The target is an HTH asnC-type domain-containing protein.

Target sequence: MDPIDRKILGFLREDATRTYADMAAHLHLSPPALHDRVKKLKARGVIRRTTVDLDPEALDRSFCAFVHVETEGYAKDVLKDVAEADPAVEEMHGVAGSSSAILKVRTRDAAGLEELLRRLFETGAVRRTESFVVLRTYLERGISP

Starting minibinder sequence: MSAQVTLTHERNDETGGYYDRVELEITVGDRTLVREIDDDSQDVAEQLQEFTDRLRAILEASQ

Computed backbone of the complex, before any changes:
Amino acid sequence: MDPIDRKILGFLREDATRTYADMAAHLHLSPPALHDRVKKLKARGVIRRTTVDLDPEALDRSFCAFVHVETEGYAKDVLKDVAEADPAVEEMHGVAGSSSAILKVRTRDAAGLEELLRRLFETGAVRRTESFVVLRTYLERGISP
Amino acid sequence: MSAQVTLTHERNDETGGYYDRVELEITVGDRTLVREIDDDSQDVAEQLQEFTDRLRAILEASQ
Repeated sequence: MDPIDRKILGFLREDATRTYADMAAHLHLSPPALHDRVKKLKARGVIRRTTVDLDPEALDRSFCAFVHVETEGYAKDVLKDVAEADPAVEEMHGVAGSSSAILKVRTRDAAGLEELLRRLFETGAVRRTESFVVLRTYLERGISP
Repeated sequence: MSAQVTLTHERNDETGGYYDRVELEITVGDRTLVREIDDDSQDVAEQLQEFTDRLRAILEASQ
């Protein structure tokens, strides 16, 4: 990936609604040349998708926690199925160490978290969870080019 | 001031496939309170919400 592509990604990460004409002017490219580079970045999967960043408070999902899950035996598929079915789960990561996963969860309130935890335990595969409640978010952002 | 709320659910097992112990840990500064919550007689969610709300309010006031 060359330096021009990295600058394009930087502009789009900052504001995906920037016009190709504006970015092209900053980078000393014609608008068609810039458009071609963006098309290639999408085709190569460097740009995976364009989305919006939503306010959790406005959507009544102000209760955020990171949940460490300890499982018994072979459980990753079962946990993944629960996580995929519940939009409150925003992230699920398998981490180093046996039978461990970390979920990032946003619910309306603590009752929403408890409902998710009940479903996790109902699988029969979960031995222990440890929920770290987010009291304040100081920084949250995506990857930098 | 630093603050933390951690909630642990455990299945120590023997019978059902469901948790049977709930523990709340609250840290403010260098002090830690650890409290086992009886999930049969109290609403775990209500206690977690109450402590979370209290600590958030303290953090907002100390900005």

All structures and changes in binding described here are computed predictions, not measurements.

Step 1 makes the binder mutations Y19F+Q49R and comes out far behind the starting design in the prediction. Originally, loop residue Tyr19 hydrogen-bonds to the target's Glu114 and rests against its Phe121, while Gln49, in the binder's helix, hydrogen-bonds to the backbone of target Ala110. The mutant cannot be placed reliably on the target, so there are no new contacts to interpret. The starting design remains the incumbent, the best so far, on which the next step builds.

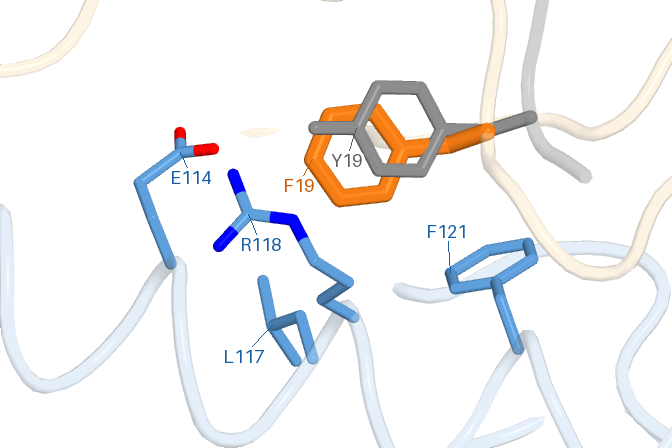
Y19F near target Glu114, Leu117, Arg118 and Phe121, with the old side chain gray, the new one orange and target residues blue. Each close-up shows one of several predicted models, with close polar atoms joined by dashes; some don't hold up in repeat predictions, and the text doesn't count them.

Step 2, L48V+Q49V, falls far behind in the prediction. Val48 still meets target Phe63 and Ala110, as leucine did, but Val49 cannot supply glutamine's hydrogen bond and only grazes Ala110. Binder Thr52 also loses target Phe63 and Val133. Two shorter, beta-branched side chains may seat the helix poorly.

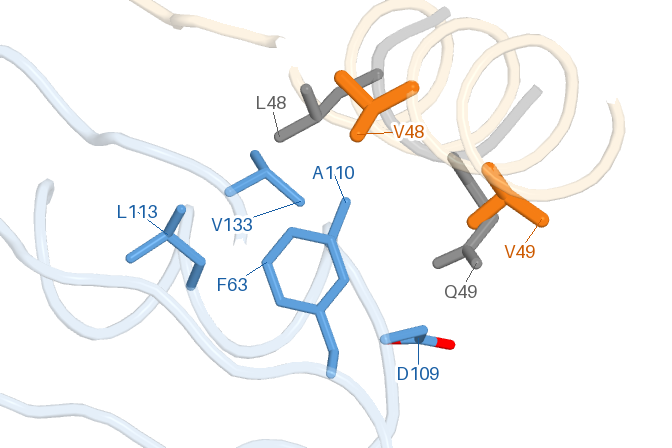
L48V+Q49V beside target Phe63, Ala110 and Val133.

With Y19F+L55P, step 3 comes out behind the incumbent. Phe19 lacks the hydroxyl that bonded to target Glu114 and makes no consistent contact. Pro55 still touches target Leu135, but proline has no backbone NH and tends to disrupt a helix. Either change could account for the result.

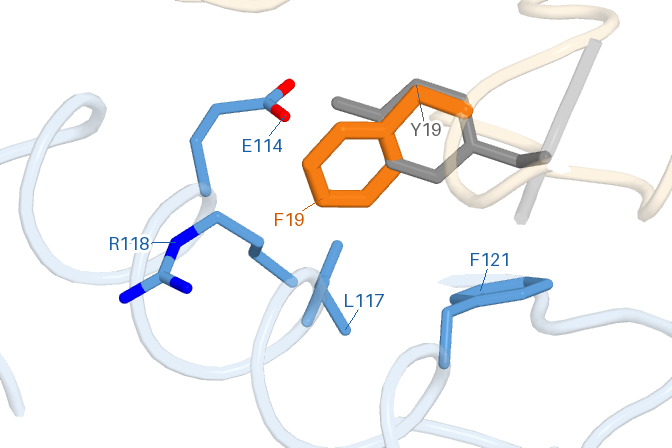
Y19F with target Glu114, Leu117, Arg118 and Phe121.

Step 4 tries A3G+E10R+A45I, and the prediction puts it far behind. No dependable bound arrangement emerges, leaving only the old contacts as clues. Binder Glu10 formed a salt bridge with target Arg128, which an arginine would be expected to repel. Binder Ala45 sat against target Ala111, where isoleucine may be too bulky, and binder Ala3 hardly reached the target.

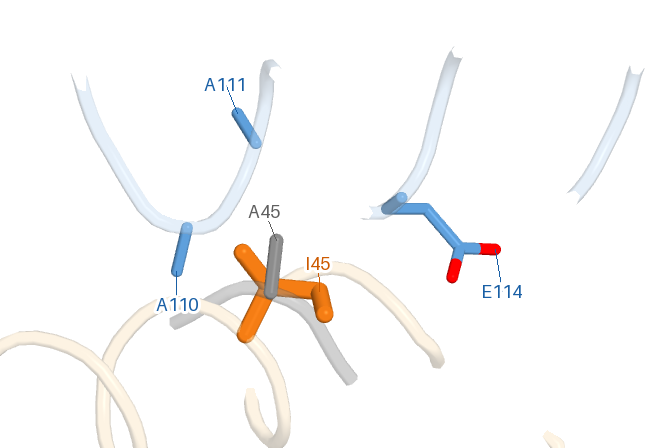
A45I near target Ala110, Ala111 and Glu114.

In step 5, A3I+T8Y comes out behind. On the binder's first strand, Ile3 makes fuller contact with target Leu135, and position 8 trades target Arg128 for packing and a hydrogen bond with target Glu130. Binder Thr52 loses target Val133, but the contacts do not clearly explain the result. Added contacts need not improve predicted binding.

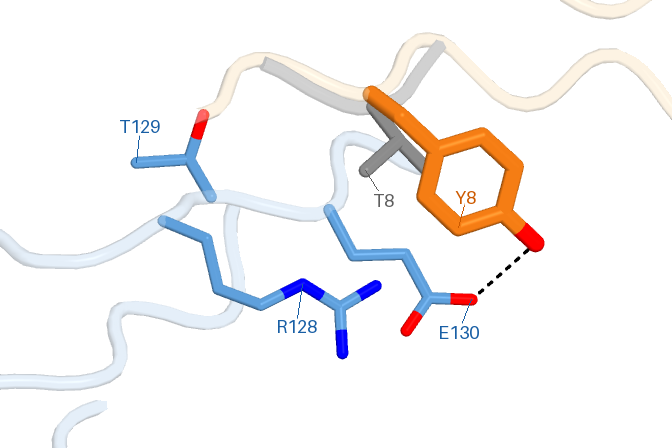
T8Y alongside target Arg128, Thr129 and Glu130.

Step 6 introduces H9L+Y18G+R56K and comes out ahead in the prediction. Binder His9 lay against target Leu117 and Phe121 and hydrogen-bonded to target Glu114. Leu9 gives up Glu114 but keeps both hydrophobic neighbours and the backbone hydrogen bond to target Thr129. Gly18 drops tyrosine's contact with target Glu122, and Lys56 stays on target Leu135 without arginine's bonds to the backbone of target Ser62 and Val134.

A plausible reading is that leucine suits the nonpolar patch, since burying a polar histidine means stripping away its water. No mutation is tested alone, however, so the credit belongs to the set. All three carry forward in the new incumbent.

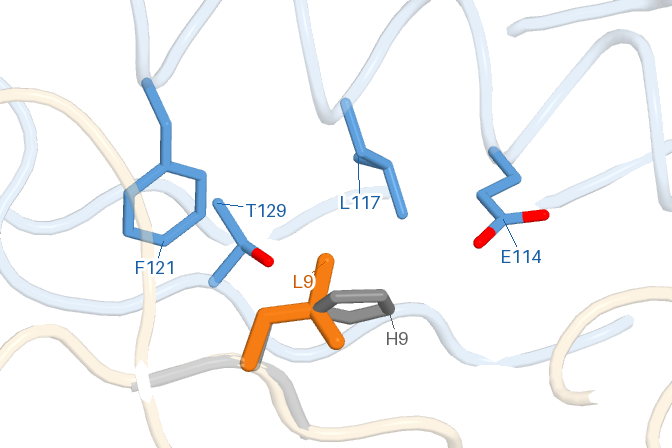
H9L among target Glu114, Leu117, Phe121 and Thr129.

Step 7, L48W+L59D+Q63E, lands behind this incumbent. Trp48 reaches beyond target Phe63 and Ala110 to neighbours including Leu113, Leu117 and Val133, and binder Glu63 gains a salt bridge with target Arg136. Asp59, however, abandons target Leu135, and binder Thr52 loses target Val133. The lost hydrophobic packing, or a helix displaced by the large ring, may outweigh the gains.

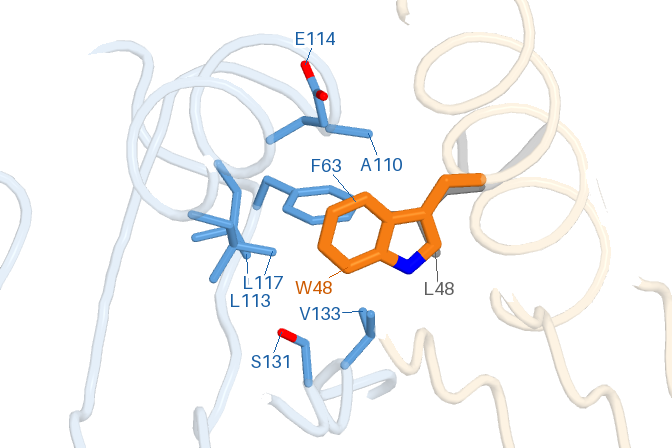
L48W with target Phe63, Ala110, Leu113, Leu117 and Val133.

The prediction places step 8, E10F+G18K+L48V, behind. The incumbent's Glu10 forms salt bridges with target Arg127 and Arg128, whereas Phe10 merely lies against Arg128. Lys18 hardly engages the target, and Val48 keeps leucine's partners with a smaller side chain. Losing the charge pairing is a likely cost.

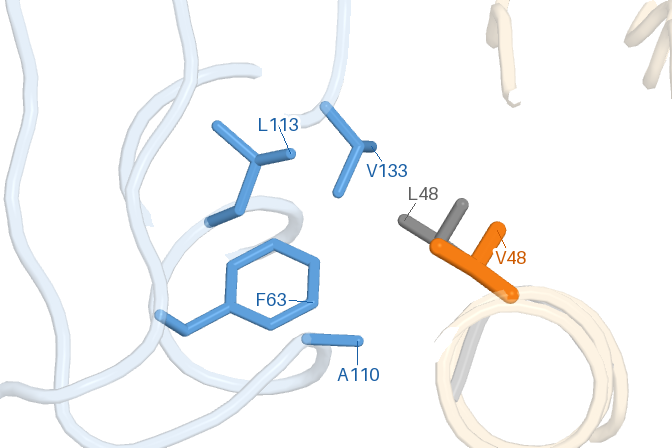
L48V near target Phe63, Ala110, Leu113 and Val133.

Step 9 makes L55Y+L59S and comes out behind. Both binder leucines rested on target Leu135. Tyr55 keeps that contact, but Ser59 leaves it and only brushes target Arg136 and Tyr138. Together with step 7, this suggests that position 59 needs a nonpolar side chain long enough to cover Leu135.

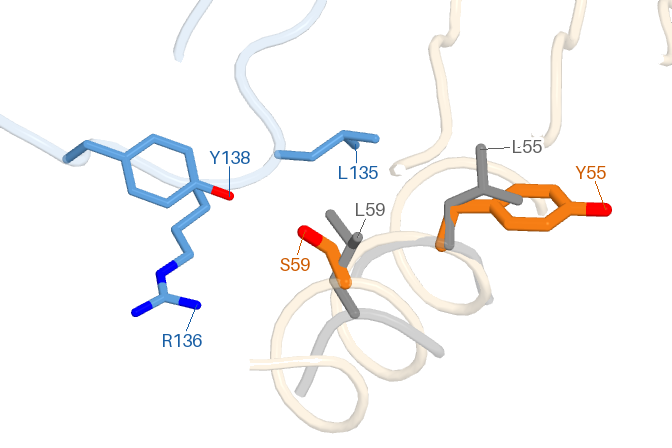
L55Y+L59S beside target Leu135, Arg136 and Tyr138.

In step 10, L9V+G18Y+Y19D ends up behind in the prediction. The shorter Val9 holds target Phe121 but no longer reaches target Leu117. Asp19 loses the aromatic contact with Phe121, and the restored Tyr18 finds no steady partner. The target's hydrophobic patch appears less well covered.

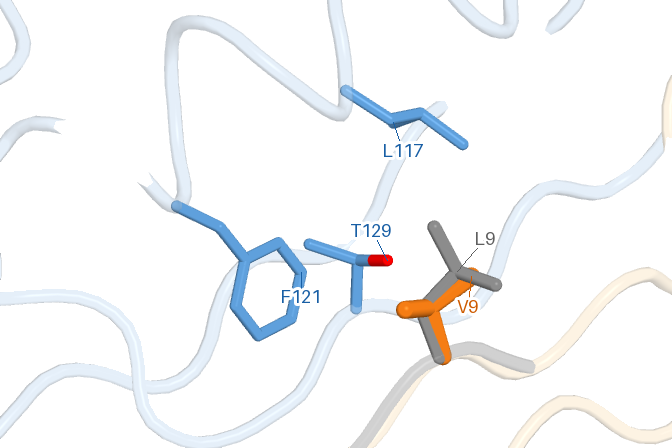
L9V with target Leu117, Phe121 and Thr129.

Step 11 tests L9E+E10S+L59M, which comes out far behind. Glu9 retains leucine's contacts but puts a negative charge on a nonpolar surface, close to the target's own negative Glu114. Ser10 forfeits the salt bridges to target Arg127 and Arg128. Met59 keeps target Leu135 and adds target Arg136, so the two strand mutations are the likelier causes.

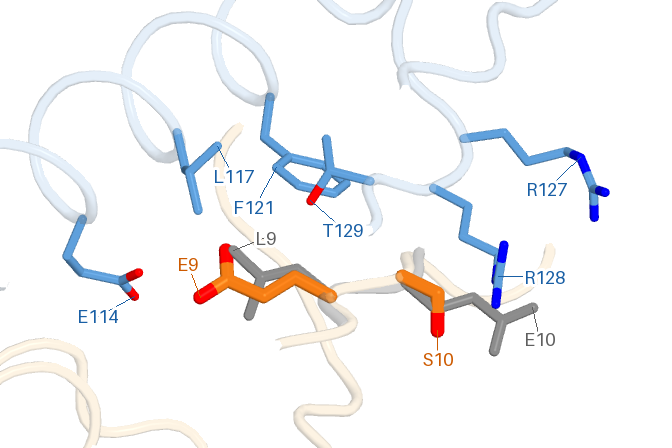
L9E+E10S near target Glu114, Leu117, Phe121, Arg127 and Arg128.

For step 12, L7F+T8N+L9I, the predicted result is far behind the incumbent. Phe7 gains target Leu117, Asn8 shifts from target Arg128 to Glu130, and Ile9 keeps leucine's partners. Elsewhere, binder Arg11 loses its bond to target Gly124, binder Tyr19 leaves target Phe121, and binder Val44 leaves target Glu114. A new ring beside a differently branched residue may crowd the patch and displace its neighbours.

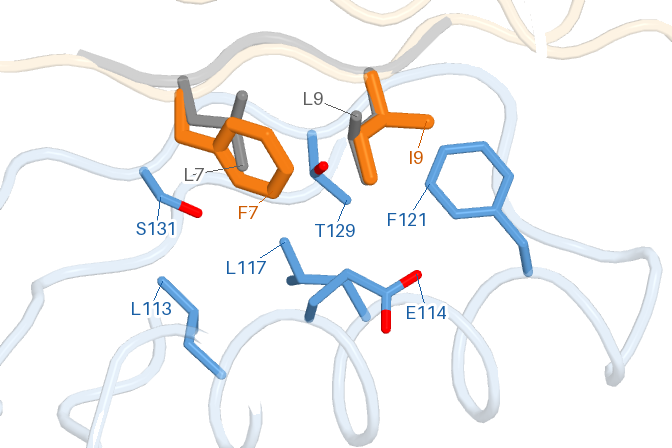
L7F+L9I with target Leu113, Leu117, Phe121 and Ser131.

Step 13 combines Q4S+L9F+E10K and comes out far behind. Position 4 is marginal to the interface either way, and Phe9 keeps target Leu117 and Phe121 while adding Glu114. Lys10 replaces the salt bridges with a positive charge near target Arg127 and Arg128, and scarcely contacts them. Charge reversal is the simplest explanation, although the bulk of Phe9 may contribute.

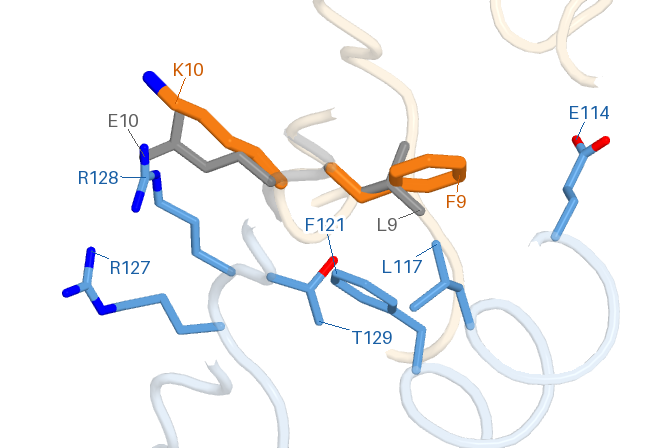
L9F+E10K beside target Leu117, Phe121, Arg127 and Arg128.

L9V+G18Y+E50S leaves step 14 behind in the prediction. Val9 again loses target Leu117, while Tyr18 regains target Glu122 and position 50 stays off the interface. Binder Tyr19 is unchanged this time, which strengthens the suspicion that valine is too short, though Tyr18 accompanies it here too.

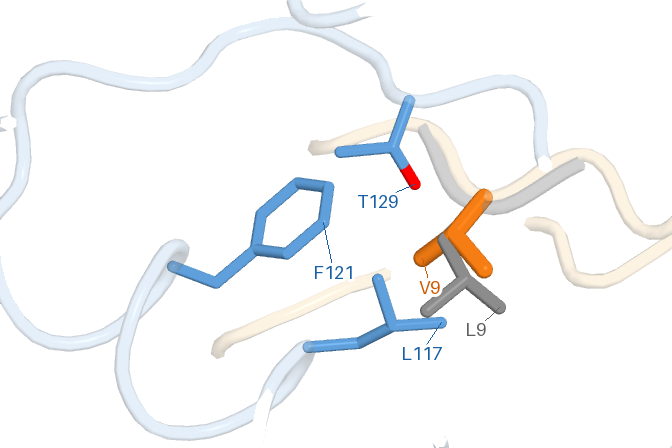
L9V facing target Leu117, Phe121 and Thr129.

Step 15, A3L+K56N, comes out about level with the incumbent and is not carried forward. Leu3 only skims target Leu135, as alanine did, and Asn56 has less contact there than lysine. Binder Leu59 and Glu60 gain packing and a salt bridge, respectively, with target Arg136, which may compensate.

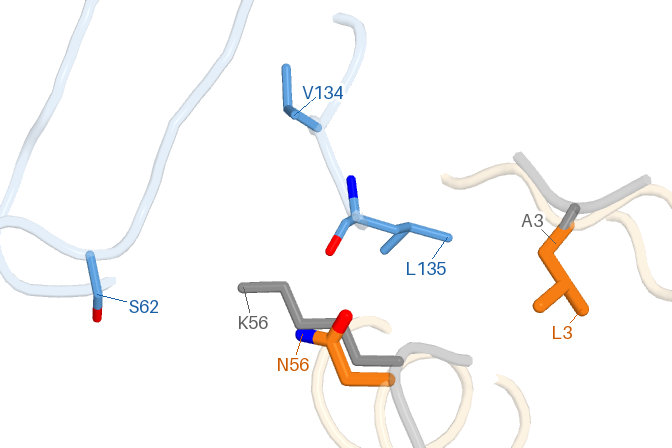
A3L+K56N near target Ser62, Val134 and Leu135.

Step 16 applies R11V+Q49Y+L55I, and the prediction puts it far behind. Binder Arg11 formed a salt bridge with target Glu72 and hydrogen-bonded to the backbone of target Gly124 and Val126. Val11 keeps only the contact with target Phe121 and the backbone pairing with target Arg127. Tyr49 loses the bond to target Ala110, while Ile55 stays on target Leu135. Removing polar anchors from both strand and helix probably explains the large drop.

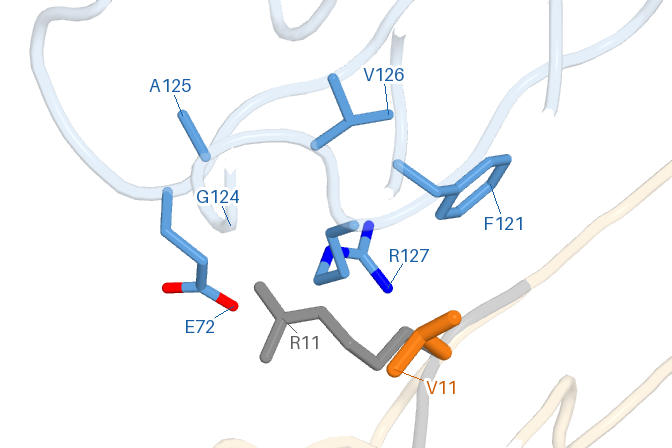
R11V among target Glu72, Phe121, Gly124, Val126 and Arg127.

In step 17, E10I+V44R+L55V comes out behind. Arg44 turns a packing contact with target Glu114 into a salt bridge, and Val55 still meets target Leu135. Ile10 touches target Arg128 but cannot pair with its charge or that of Arg127. The new bridge apparently fails to offset those lost, or the smaller side chain at position 55.

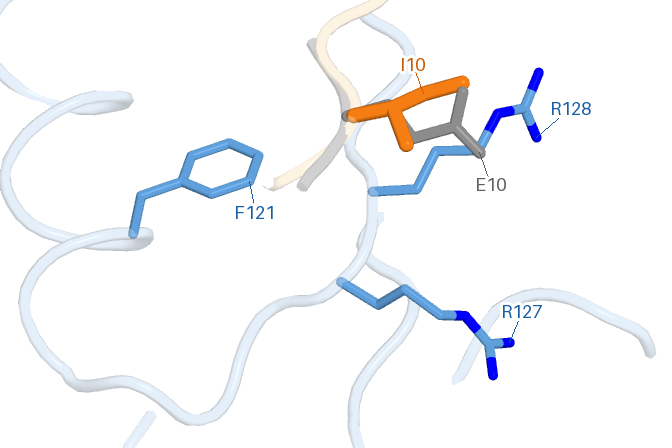
E10I with target Phe121, Arg127 and Arg128.

Step 18, L9V+G18Y+Y19F, falls behind in the prediction. Val9 once more gives up target Leu117. Tyr18 now lies on target Phe121, and Phe19 moves from there to target Glu114, Leu117 and Arg118. These rearranged rings seem unable to replace what Leu9 and Tyr19 provide.

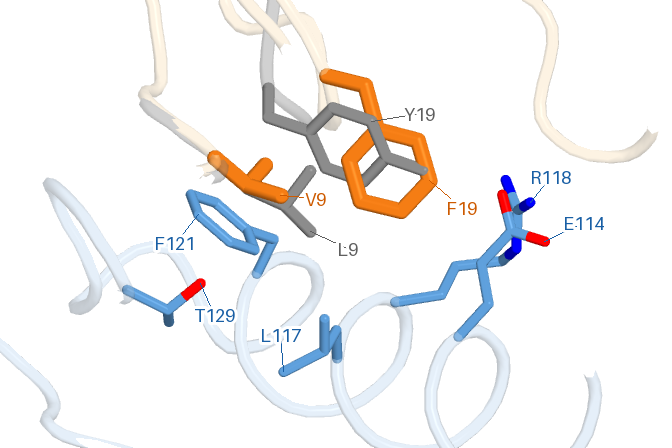
L9V+Y19F near target Glu114, Leu117, Arg118 and Phe121.

Step 19 makes T27V+Q47A and comes out ahead in the prediction, becoming the incumbent. Neither position, 27 on the second strand or 47 on the helix, contacts the target consistently before or after. Binder Ser41 gains a hydrogen bond to target Glu114, while binder Ala45 and Gln49 lose packing with target Glu114 and Phe63, respectively. These shifts do not clearly explain the gain. Valine favors strands and alanine favors helices, so the pair may support the binder's own fold.

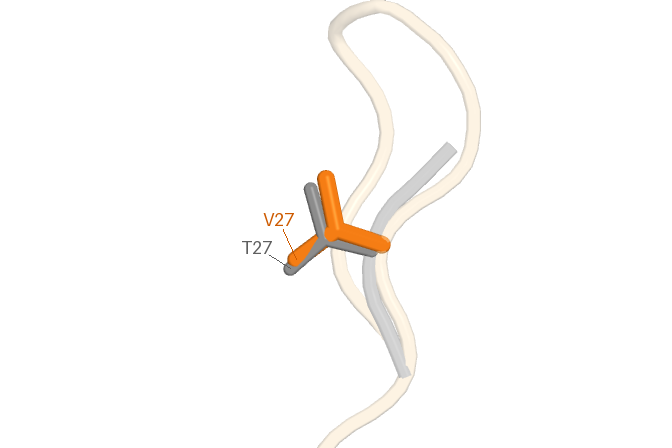
T27V on the binder's second strand, with no target residue near enough to show.

The best design overall is that of step 19, carrying H9L+Y18G+T27V+Q47A+R56K. It comes out far ahead of the start in the prediction, with a confidently modelled interface.

Final sequence: MSAQVTLTLERNDETGGGYDRVELEIVVGDRTLVREIDDDSQDVAEALQEFTDRLKAILEASQ

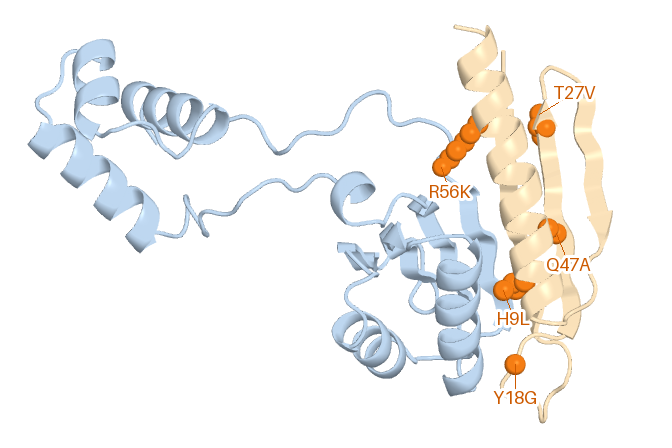
The final complex, with the target pale blue, the binder pale orange and side chains that differ from the start as orange spheres.

Against this target, the predictions favor a binder that pairs strand to strand, with the backbones of binder positions 5, 7, 9 and 11 bonded to target Val133, Ser131, Thr129 and Arg127. Side-chain preferences are inferences, because the mutations come in groups. Position 9 does best with leucine spanning target Leu117 and Phe121, position 10 with glutamate facing target Arg128, and position 11 with arginine reaching target Glu72 and the backbone of Gly124 and Val126. Binder Tyr19 adds a ring on target Phe121 and a hydroxyl for target Glu114.

Along the binder's helix, the predictions favor Leu48 and Thr52 against target Phe63, Gln49 bonded to the backbone of target Ala110, and leucines at 55 and 59 on target Leu135. Away from the interface, residues suited to their strand or helix may help. The designs that fall behind suggest what to avoid: a charged, aromatic or beta-branched residue at 9, loss of the charges at 10 and 11, replacement of Tyr19 or Gln49, proline in the helix, and short polar residues at 59.